The target is the bacterial CRISPR-associated protein Cas2.

Target sequence: MALFFIDYDLRNQRSYQPLYDELARFNARRVLESVWCFERINTNAAALRNHFKRFIDHDDGLCVTQVVDWATRNANEEPH

Starting nanobody, numbered sequentially along the chain: QVQLQESGGGLVQAGGSLRLSCAASGHTSGVATYGWFRQAPGKEREFVGAIRLFSGSTSYADSVKDRFTISRDNAKNTVYLEMNNLKPEDTAVYYCAADYEPHPDTTTTSGYHYWGQGTQVTVSS

This is the structural model for those sequences.
Amino acid sequence: MALFFIDYDLRNQRSYQPLYDELARFNARRVLESVWCFERINTNAAALRNHFKRFIDHDDGLCVTQVVDWATRNANEEPH
Amino acid sequence: QVQLQESGGGLVQAGGSLRLSCAASGHTSGVATYGWFRQAPGKEREFVGAIRLFSGSTSYADSVKDRFTISRDNAKNTVYLEMNNLKPEDTAVYYCAADYEPHPDTTTTSGYHYWGQGTQVTVSS
């Protein structure tokens, strides 16, 4: 089980509900306004980036990171 | 999916106070905005107030400003509407709403994806 963070810049005025629905399907925890985390096996950051780009626009930013250590301050939720 | 349940409604005399609660369950980690709306008989659902969780900012309809306060307890899953100096025109069904969008405009019903069932507040003369 590996811990992944997913960070985004959403740059368009439209509903991103499909992105939020997919994060909910991943049981993702919202650490900061644009930062979420979740656990997965048998995957990597590139595969997850390719998966999640389908729920955002071409000009939106997306960053997926496999995390080995973390620290937060005033986070909405702590990573596990 | 987020489930919302309002509670704390009831009958109160004019000038009185009441505290409504909105308990969230399901995928609550993703919620960025909570709103309170109300609907009197024969009227459209109208904005009462909202809180944006990541900025902490609150906003209120002019008709309730300085009388109503939205707060969030240490438990991230519950939002409150404290209503003071209640008036008969505050009589309505009060609805809690939530969304994952950190909305720039919290005042419209179309901005919220998840809604509670409502709780009745009745203010008698």

Every structure and binding effect described here is a computer prediction, not a measurement.

Problem: What happens with glycine in place of Phe54, in the binder's CDR2 loop?

Solution: Predicted affinity decreases sharply. The phenylalanine ring rests against the target's Arg30, Leu32, Glu33 and Asn76, whereas glycine only grazes Asn76. The binder's Ser29 also loses its backbone hydrogen bond to that asparagine. This patch appears to need a large side chain to cover it. The starting design remains the current lead.

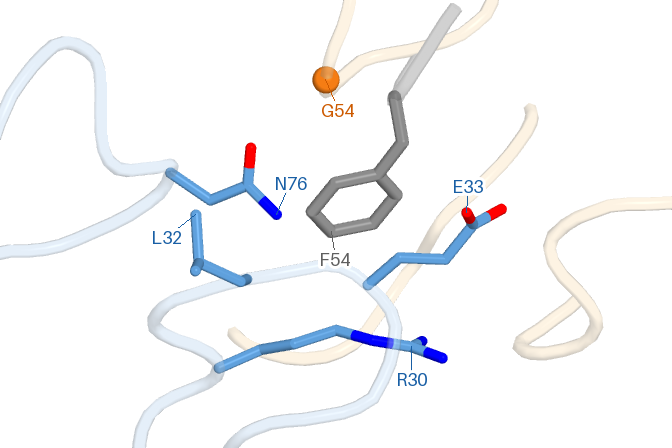
Glycine in place of Phe54 near the target's Arg30, Leu32, Glu33 and Asn76, with the old side chain gray, the new one orange and target residues blue. These views use one predicted model apiece and draw its polar contacts as dashes; a bond that most other predictions lack is treated as absent in the text.

Problem: How does the binder fare with valine in place of His27 in CDR1 and lysine in place of Tyr114 in CDR3?

Solution: It scores far below the current lead. His27 lies against the target's Ala24 and Trp36 and hydrogen-bonds to the backbone of Ala28, while Tyr114 hydrogen-bonds to the target's Gln17. Valine's side chain cannot form such bonds, and lysine swaps a ring for a flexible, charged chain. The variant has no reliable modelled placement, so neither mutation can be singled out.

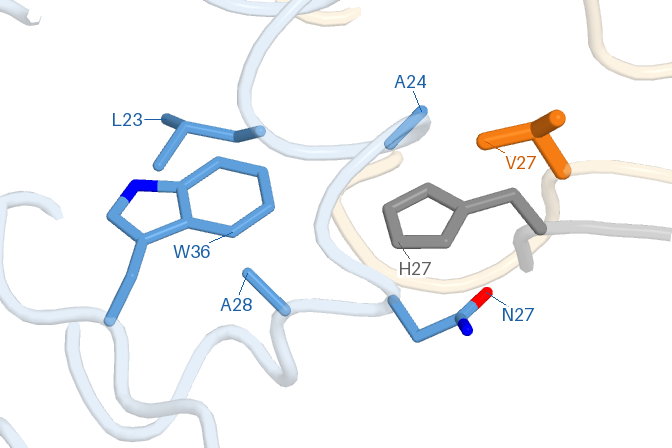
Valine in place of His27, with the target's Ala24, Ala28 and Trp36.

Problem: What is the effect of glutamine in place of Ser29 in CDR1, together with tyrosine in place of Phe54?

Solution: The pair is predicted to be very harmful. The binder's Ser29 hydrogen-bonds to the target's Glu77, to the backbone of Arg30 and, through its own backbone, to Asn76. Glutamine gives up these bonds and simply leans on the target's Arg29 and Glu77. Tyrosine keeps the ring's contacts and adds a hydrogen bond to the target's Arg30, but the binder's Glu101 loses its bond to the Tyr16 backbone and its packing with Tyr20. The losses seem to outweigh the gain, though tyrosine's own effect is unknown.

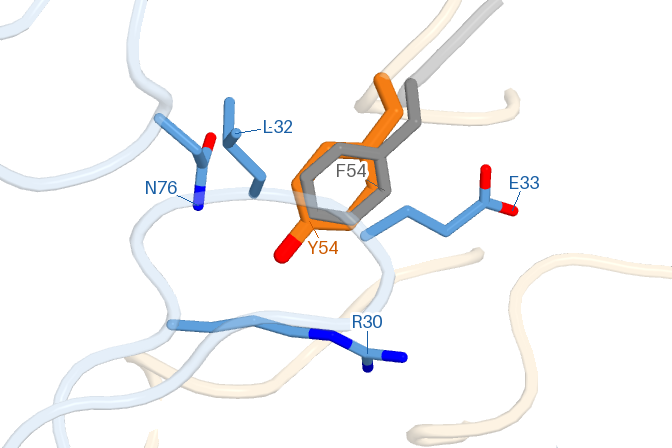
Tyrosine in place of Phe54, with the target's Arg30, Leu32, Glu33 and Asn76.

Problem: What does aspartate in place of Tyr100, in CDR3, do?

Solution: It is expected to hurt badly. Tyr100 sits against the target's Tyr20 and makes a backbone hydrogen bond to Arg30. The variant cannot be placed with confidence, so its contacts are unknown. A short, charged side chain is probably a poor substitute for a ring beside another aromatic residue.

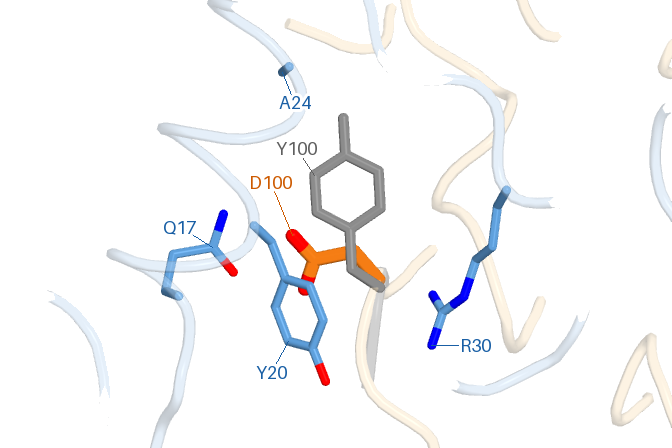
Aspartate in place of Tyr100, laid onto the earlier design's pose, with the target's Gln17, Tyr20, Ala24 and Arg30.

Problem: How does phenylalanine in place of Ser29 compare with the current lead?

Solution: The variant is predicted to bind much more weakly. Phenylalanine keeps the backbone bond to the target's Asn76 and rests against Glu77, but serine's hydrogen bonds to Glu77 and the Arg30 backbone disappear. The binder's Glu101 again lets go of the target's Tyr16 backbone. A bulky ring here may shift the fit as far away as CDR3.

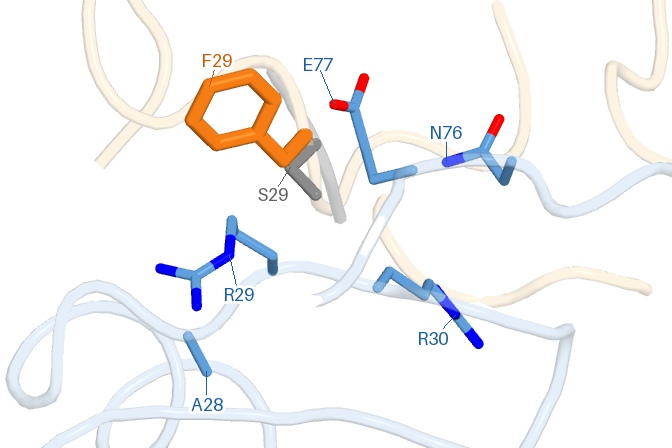
Phenylalanine in place of Ser29, with the target's Arg30, Asn76 and Glu77.

Problem: What follows from glutamate in place of Gly30, in CDR1?

Solution: Predicted affinity decreases steeply. The binder's Gly30 makes a backbone hydrogen bond to the target's Arg30, which brings the loop close to the surface. With glutamate, no dependable binding arrangement emerges. Although its charge complements arginine, there may be too little room for a long, charged side chain.

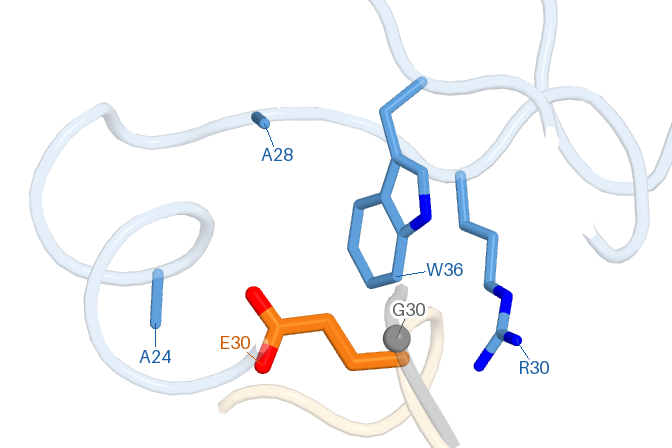
Glutamate in place of Gly30, with the target's Ala28, Arg30 and Trp36.

Problem: What if phenylalanine in place of Ser29 is combined with arginine in place of His113, in CDR3?

Solution: This combination scores far below the current lead. His113 normally nestles against the target's Gln17, and arginine replaces its compact ring with a long, positive chain. The modelled complex is too uncertain to show new contacts. Phenylalanine is already predicted to be harmful alone, so the round says little about arginine.

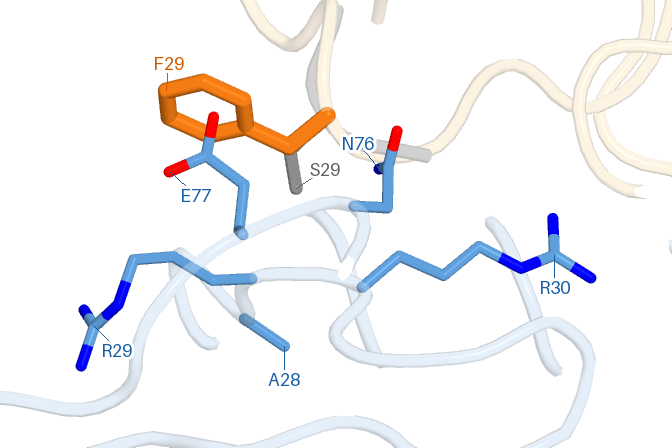
Phenylalanine in place of Ser29, with the target's Arg29, Arg30, Asn76 and Glu77.

Problem: How does aspartate in place of Tyr100 behave alongside tyrosine in place of His113?

Solution: Together they are expected to hurt severely. The mutations alter the side chains facing the target's Tyr20 and Gln17, and the binder again finds no convincing position. Losing the Tyr100 ring could account for this by itself, leaving the value of tyrosine at 113 open.

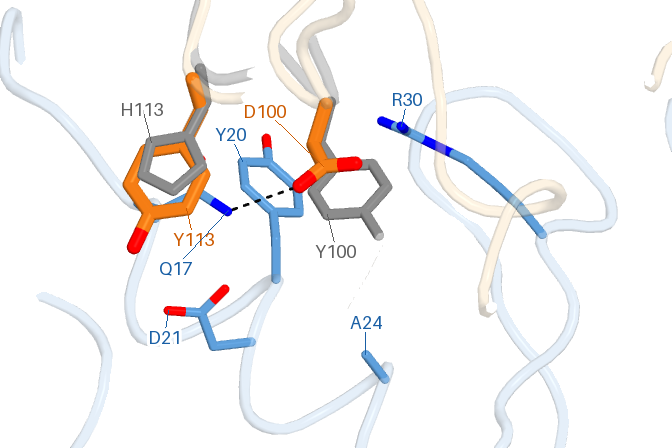
Aspartate in place of Tyr100 and tyrosine in place of His113, with the target's Gln17, Tyr20 and Arg30.

Problem: What is the result of alanine in place of Pro102, in CDR3?

Solution: Much weaker binding is predicted. Alanine touches the target's Glu33 just as proline does, so the local contact does not explain it. Elsewhere, the binder's Ser29 loses its bond to the target's Asn76, and Glu101 its bond to the Tyr16 backbone. Proline restricts backbone rotation and may hold the loop in a shape that supports these bonds.

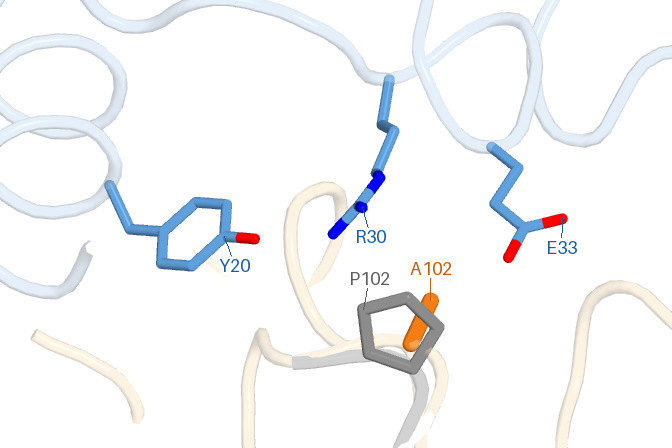
Alanine in place of Pro102, with the target's Tyr20, Arg30 and Glu33.

Problem: What happens with tyrosine in place of His27 and alanine in place of Gly30?

Solution: Predicted affinity increases. Tyrosine preserves the hydrogen bond to the target's Ala28 backbone and the contact with Ala24, and lies against Ala28 instead of Trp36. Alanine keeps the backbone bond to the target's Arg30, and its methyl group now meets Trp36. The pair plausibly fills this nonpolar patch more snugly, though the credit cannot be divided. Both mutations are carried forward in the new current lead.

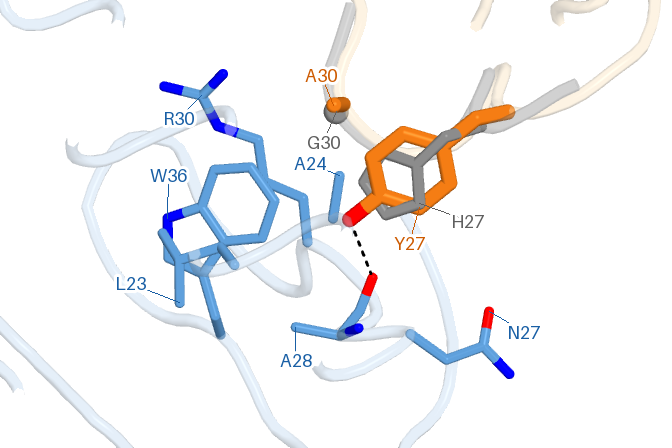
Tyrosine in place of His27 and alanine in place of Gly30, with the target's Ala24, Ala28, Arg30 and Trp36.

Problem: What does glycine in place of Ala32, in CDR1, do?

Solution: It is predicted to be very harmful. Either residue only brushes the target's Arg30, yet the binder's Ser29 loses its bond to the Arg30 backbone and Tyr114 its bond to the target's Gln17. The effect is probably indirect, with glycine loosening a loop that alanine helps to shape.

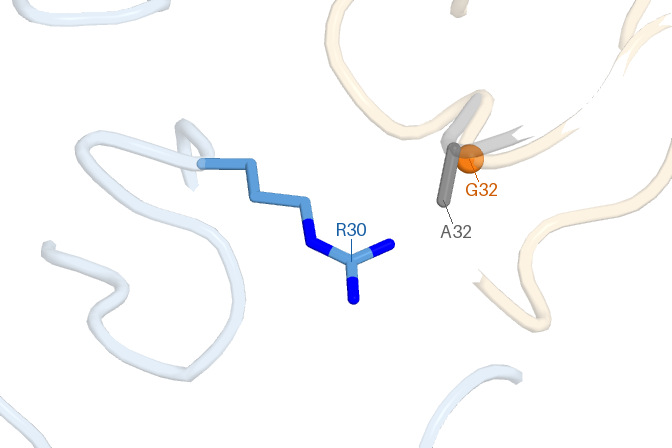
Glycine in place of Ala32, with the target's Arg30.

Problem: How does the binder fare with valine in place of Tyr27 and aspartate in place of Glu101, in CDR3?

Solution: It scores far below the current lead. Valine still meets the target's Ala24 but loses Ala28. Glu101 lies along the target's Tyr20 and hydrogen-bonds to it and to the Tyr16 backbone, whereas aspartate, one carbon shorter, hardly reaches Tyr20. The bonds from Ser29 to the target's Arg30 backbone and from Tyr114 to Gln17 also go. Both new side chains look too short, but their effects cannot be separated.

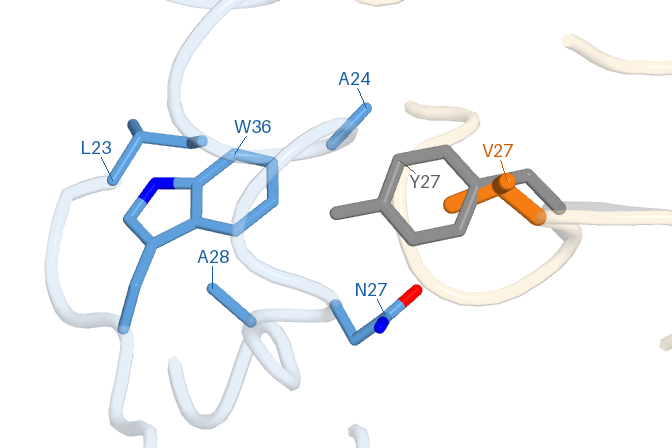
Valine in place of Tyr27, with the target's Ala24, Ala28 and Trp36.

Problem: What is the effect of leucine in place of Tyr27 with aspartate in place of Ser29?

Solution: Predicted affinity decreases greatly. Leucine retains the target's Ala24 but neither touches nor bonds to Ala28. Aspartate keeps only the backbone bond to Asn76 among serine's hydrogen bonds, and sets a negative charge against the target's Glu77. Lost bonds and charge repulsion may both contribute.

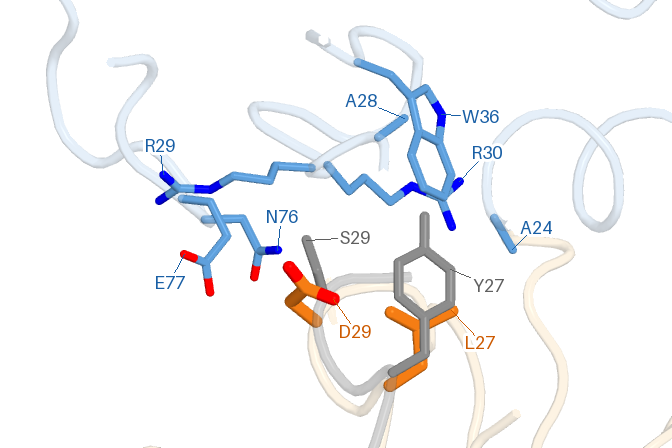
Aspartate in place of Ser29 and leucine in place of Tyr27, with the target's Ala24, Ala28, Asn76 and Glu77.

Problem: What follows from aspartate in place of Ala32 and phenylalanine in place of Tyr114?

Solution: The pair is expected to hurt considerably. Aspartate puts a charge where a small methyl group sat at the fringe of the target's Arg30, and phenylalanine lacks the hydroxyl that lets Tyr114 bond to the target's Gln17. With no trustworthy model of the complex, either could be responsible.

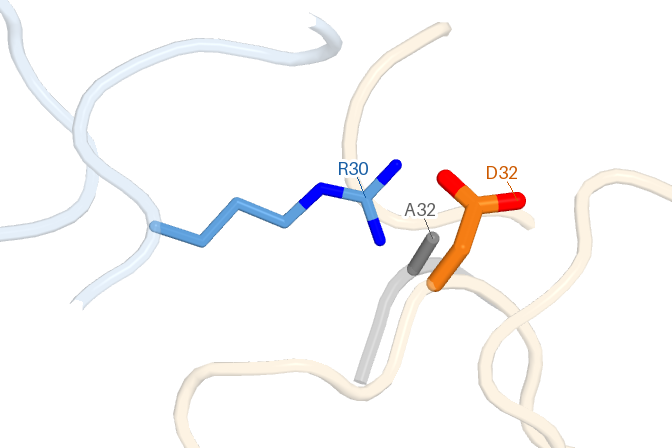
Aspartate in place of Ala32, with the target's Arg30.

Problem: How does phenylalanine in place of Tyr27 compare with the current lead?

Solution: It is predicted to bind far more weakly. Only a hydroxyl is removed, but the bond to the target's Ala28 backbone goes and the ring makes no lasting contact. The binder's Ser29 and Tyr100 now touch the target's Trp36 instead of Ala30 doing so, and the bonds from Ser29 to Asn76 and from Glu101 to the Tyr16 backbone are lost. The hydroxyl seems to anchor the ring and help position the loop.

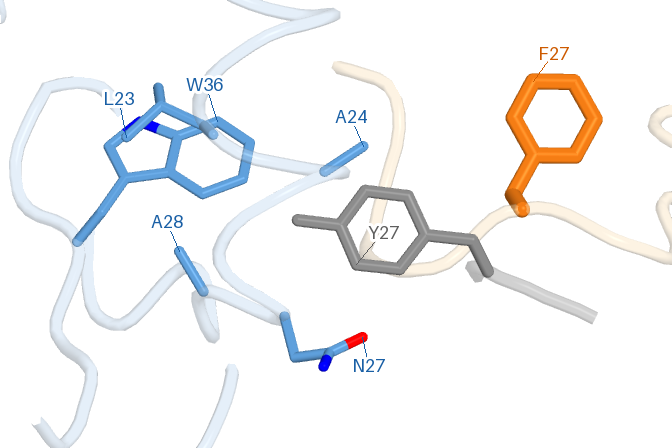
Phenylalanine in place of Tyr27, with the target's Ala24, Ala28 and Trp36.

Problem: What happens with glycine in place of Ser29?

Solution: The mutation is predicted to be helpful. Glycine keeps the backbone bond to the target's Asn76 while giving up the bonds to Glu77 and the Arg30 backbone, so the contacts do not explain the gain. Since every larger replacement tried here belongs to a poorer design, space or backbone freedom may matter more than serine's bonds. Glycine joins Tyr27 and Ala30 in the current lead.

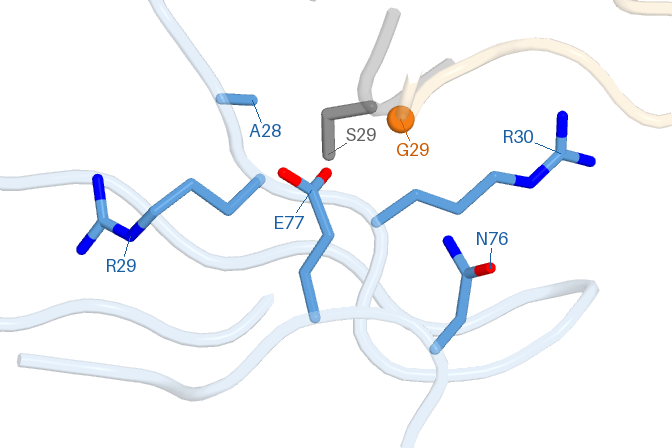
Glycine in place of Ser29, with the target's Arg30, Asn76 and Glu77.

Problem: What does glutamine in place of His113 do?

Solution: Predicted affinity decreases. In the current lead, His113 both lies against the target's Gln17 and hydrogen-bonds to it. Glutamine scarcely meets that residue, and the neighbouring Tyr114 loses its own bond to it. The rigid histidine ring may hold this arrangement better than a flexible amide can. The mutation is not kept.

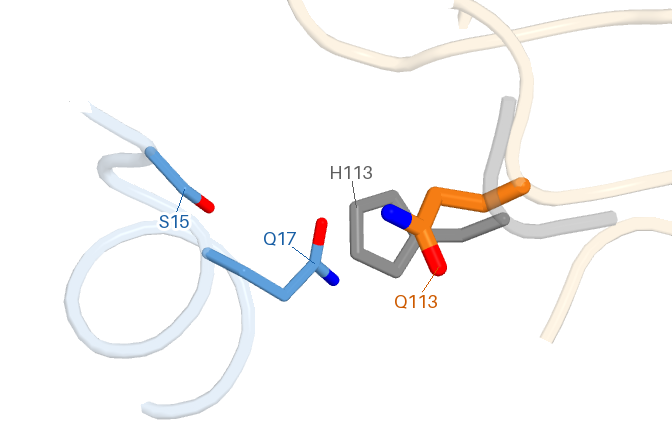
Glutamine in place of His113, with the target's Ser15 and Gln17.

The best design overall has tyrosine in place of His27, glycine in place of Ser29 and alanine in place of Gly30. It is predicted to bind much more tightly than the starting nanobody, and its interface is modelled with confidence.

Final sequence: QVQLQESGGGLVQAGGSLRLSCAASGYTGAVATYGWFRQAPGKEREFVGAIRLFSGSTSYADSVKDRFTISRDNAKNTVYLEMNNLKPEDTAVYYCAADYEPHPDTTTTSGYHYWGQGTQVTVSS

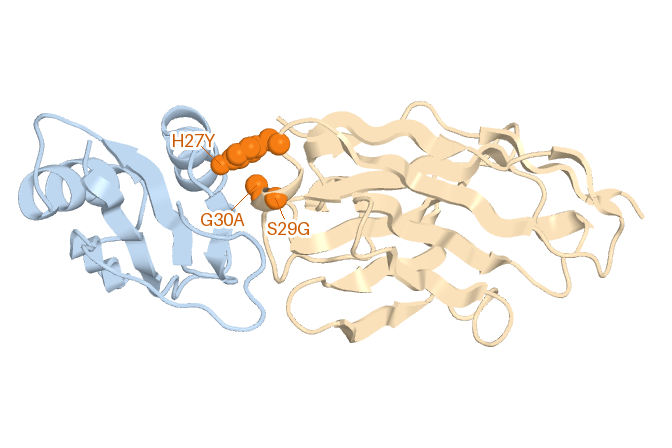
The whole final complex, with the target pale blue, the binder pale orange and the side chains that differ from the start as orange spheres.

In CDR1, the predictions favor a ring at binder position 27 that covers the target's Ala24 and can hydrogen-bond to the Ala28 backbone, as tyrosine does. They favor small residues after it: glycine at 29, bonded through its backbone to the target's Asn76, and alanine at 30, bonded to Arg30 and touching Trp36. Alanine is also preferred at 32. In CDR2, they favor the aromatic Phe54 over the target's Arg30, Leu32, Glu33 and Asn76.

In CDR3, they favor keeping the ring of Tyr100 and the full reach of Glu101 at the target's Tyr20, with Glu101 also bonding to the Tyr16 backbone. The rigid Pro102 sits against the target's Glu33, to which His103 hydrogen-bonds in the final model, and the polar rings of His113 and Tyr114 engage Gln17. The predictions disfavor purely nonpolar side chains at 27, bulk or negative charge at 29 and 30, stripping the rings from 54 or 100, and extra flexibility at 32 or 102.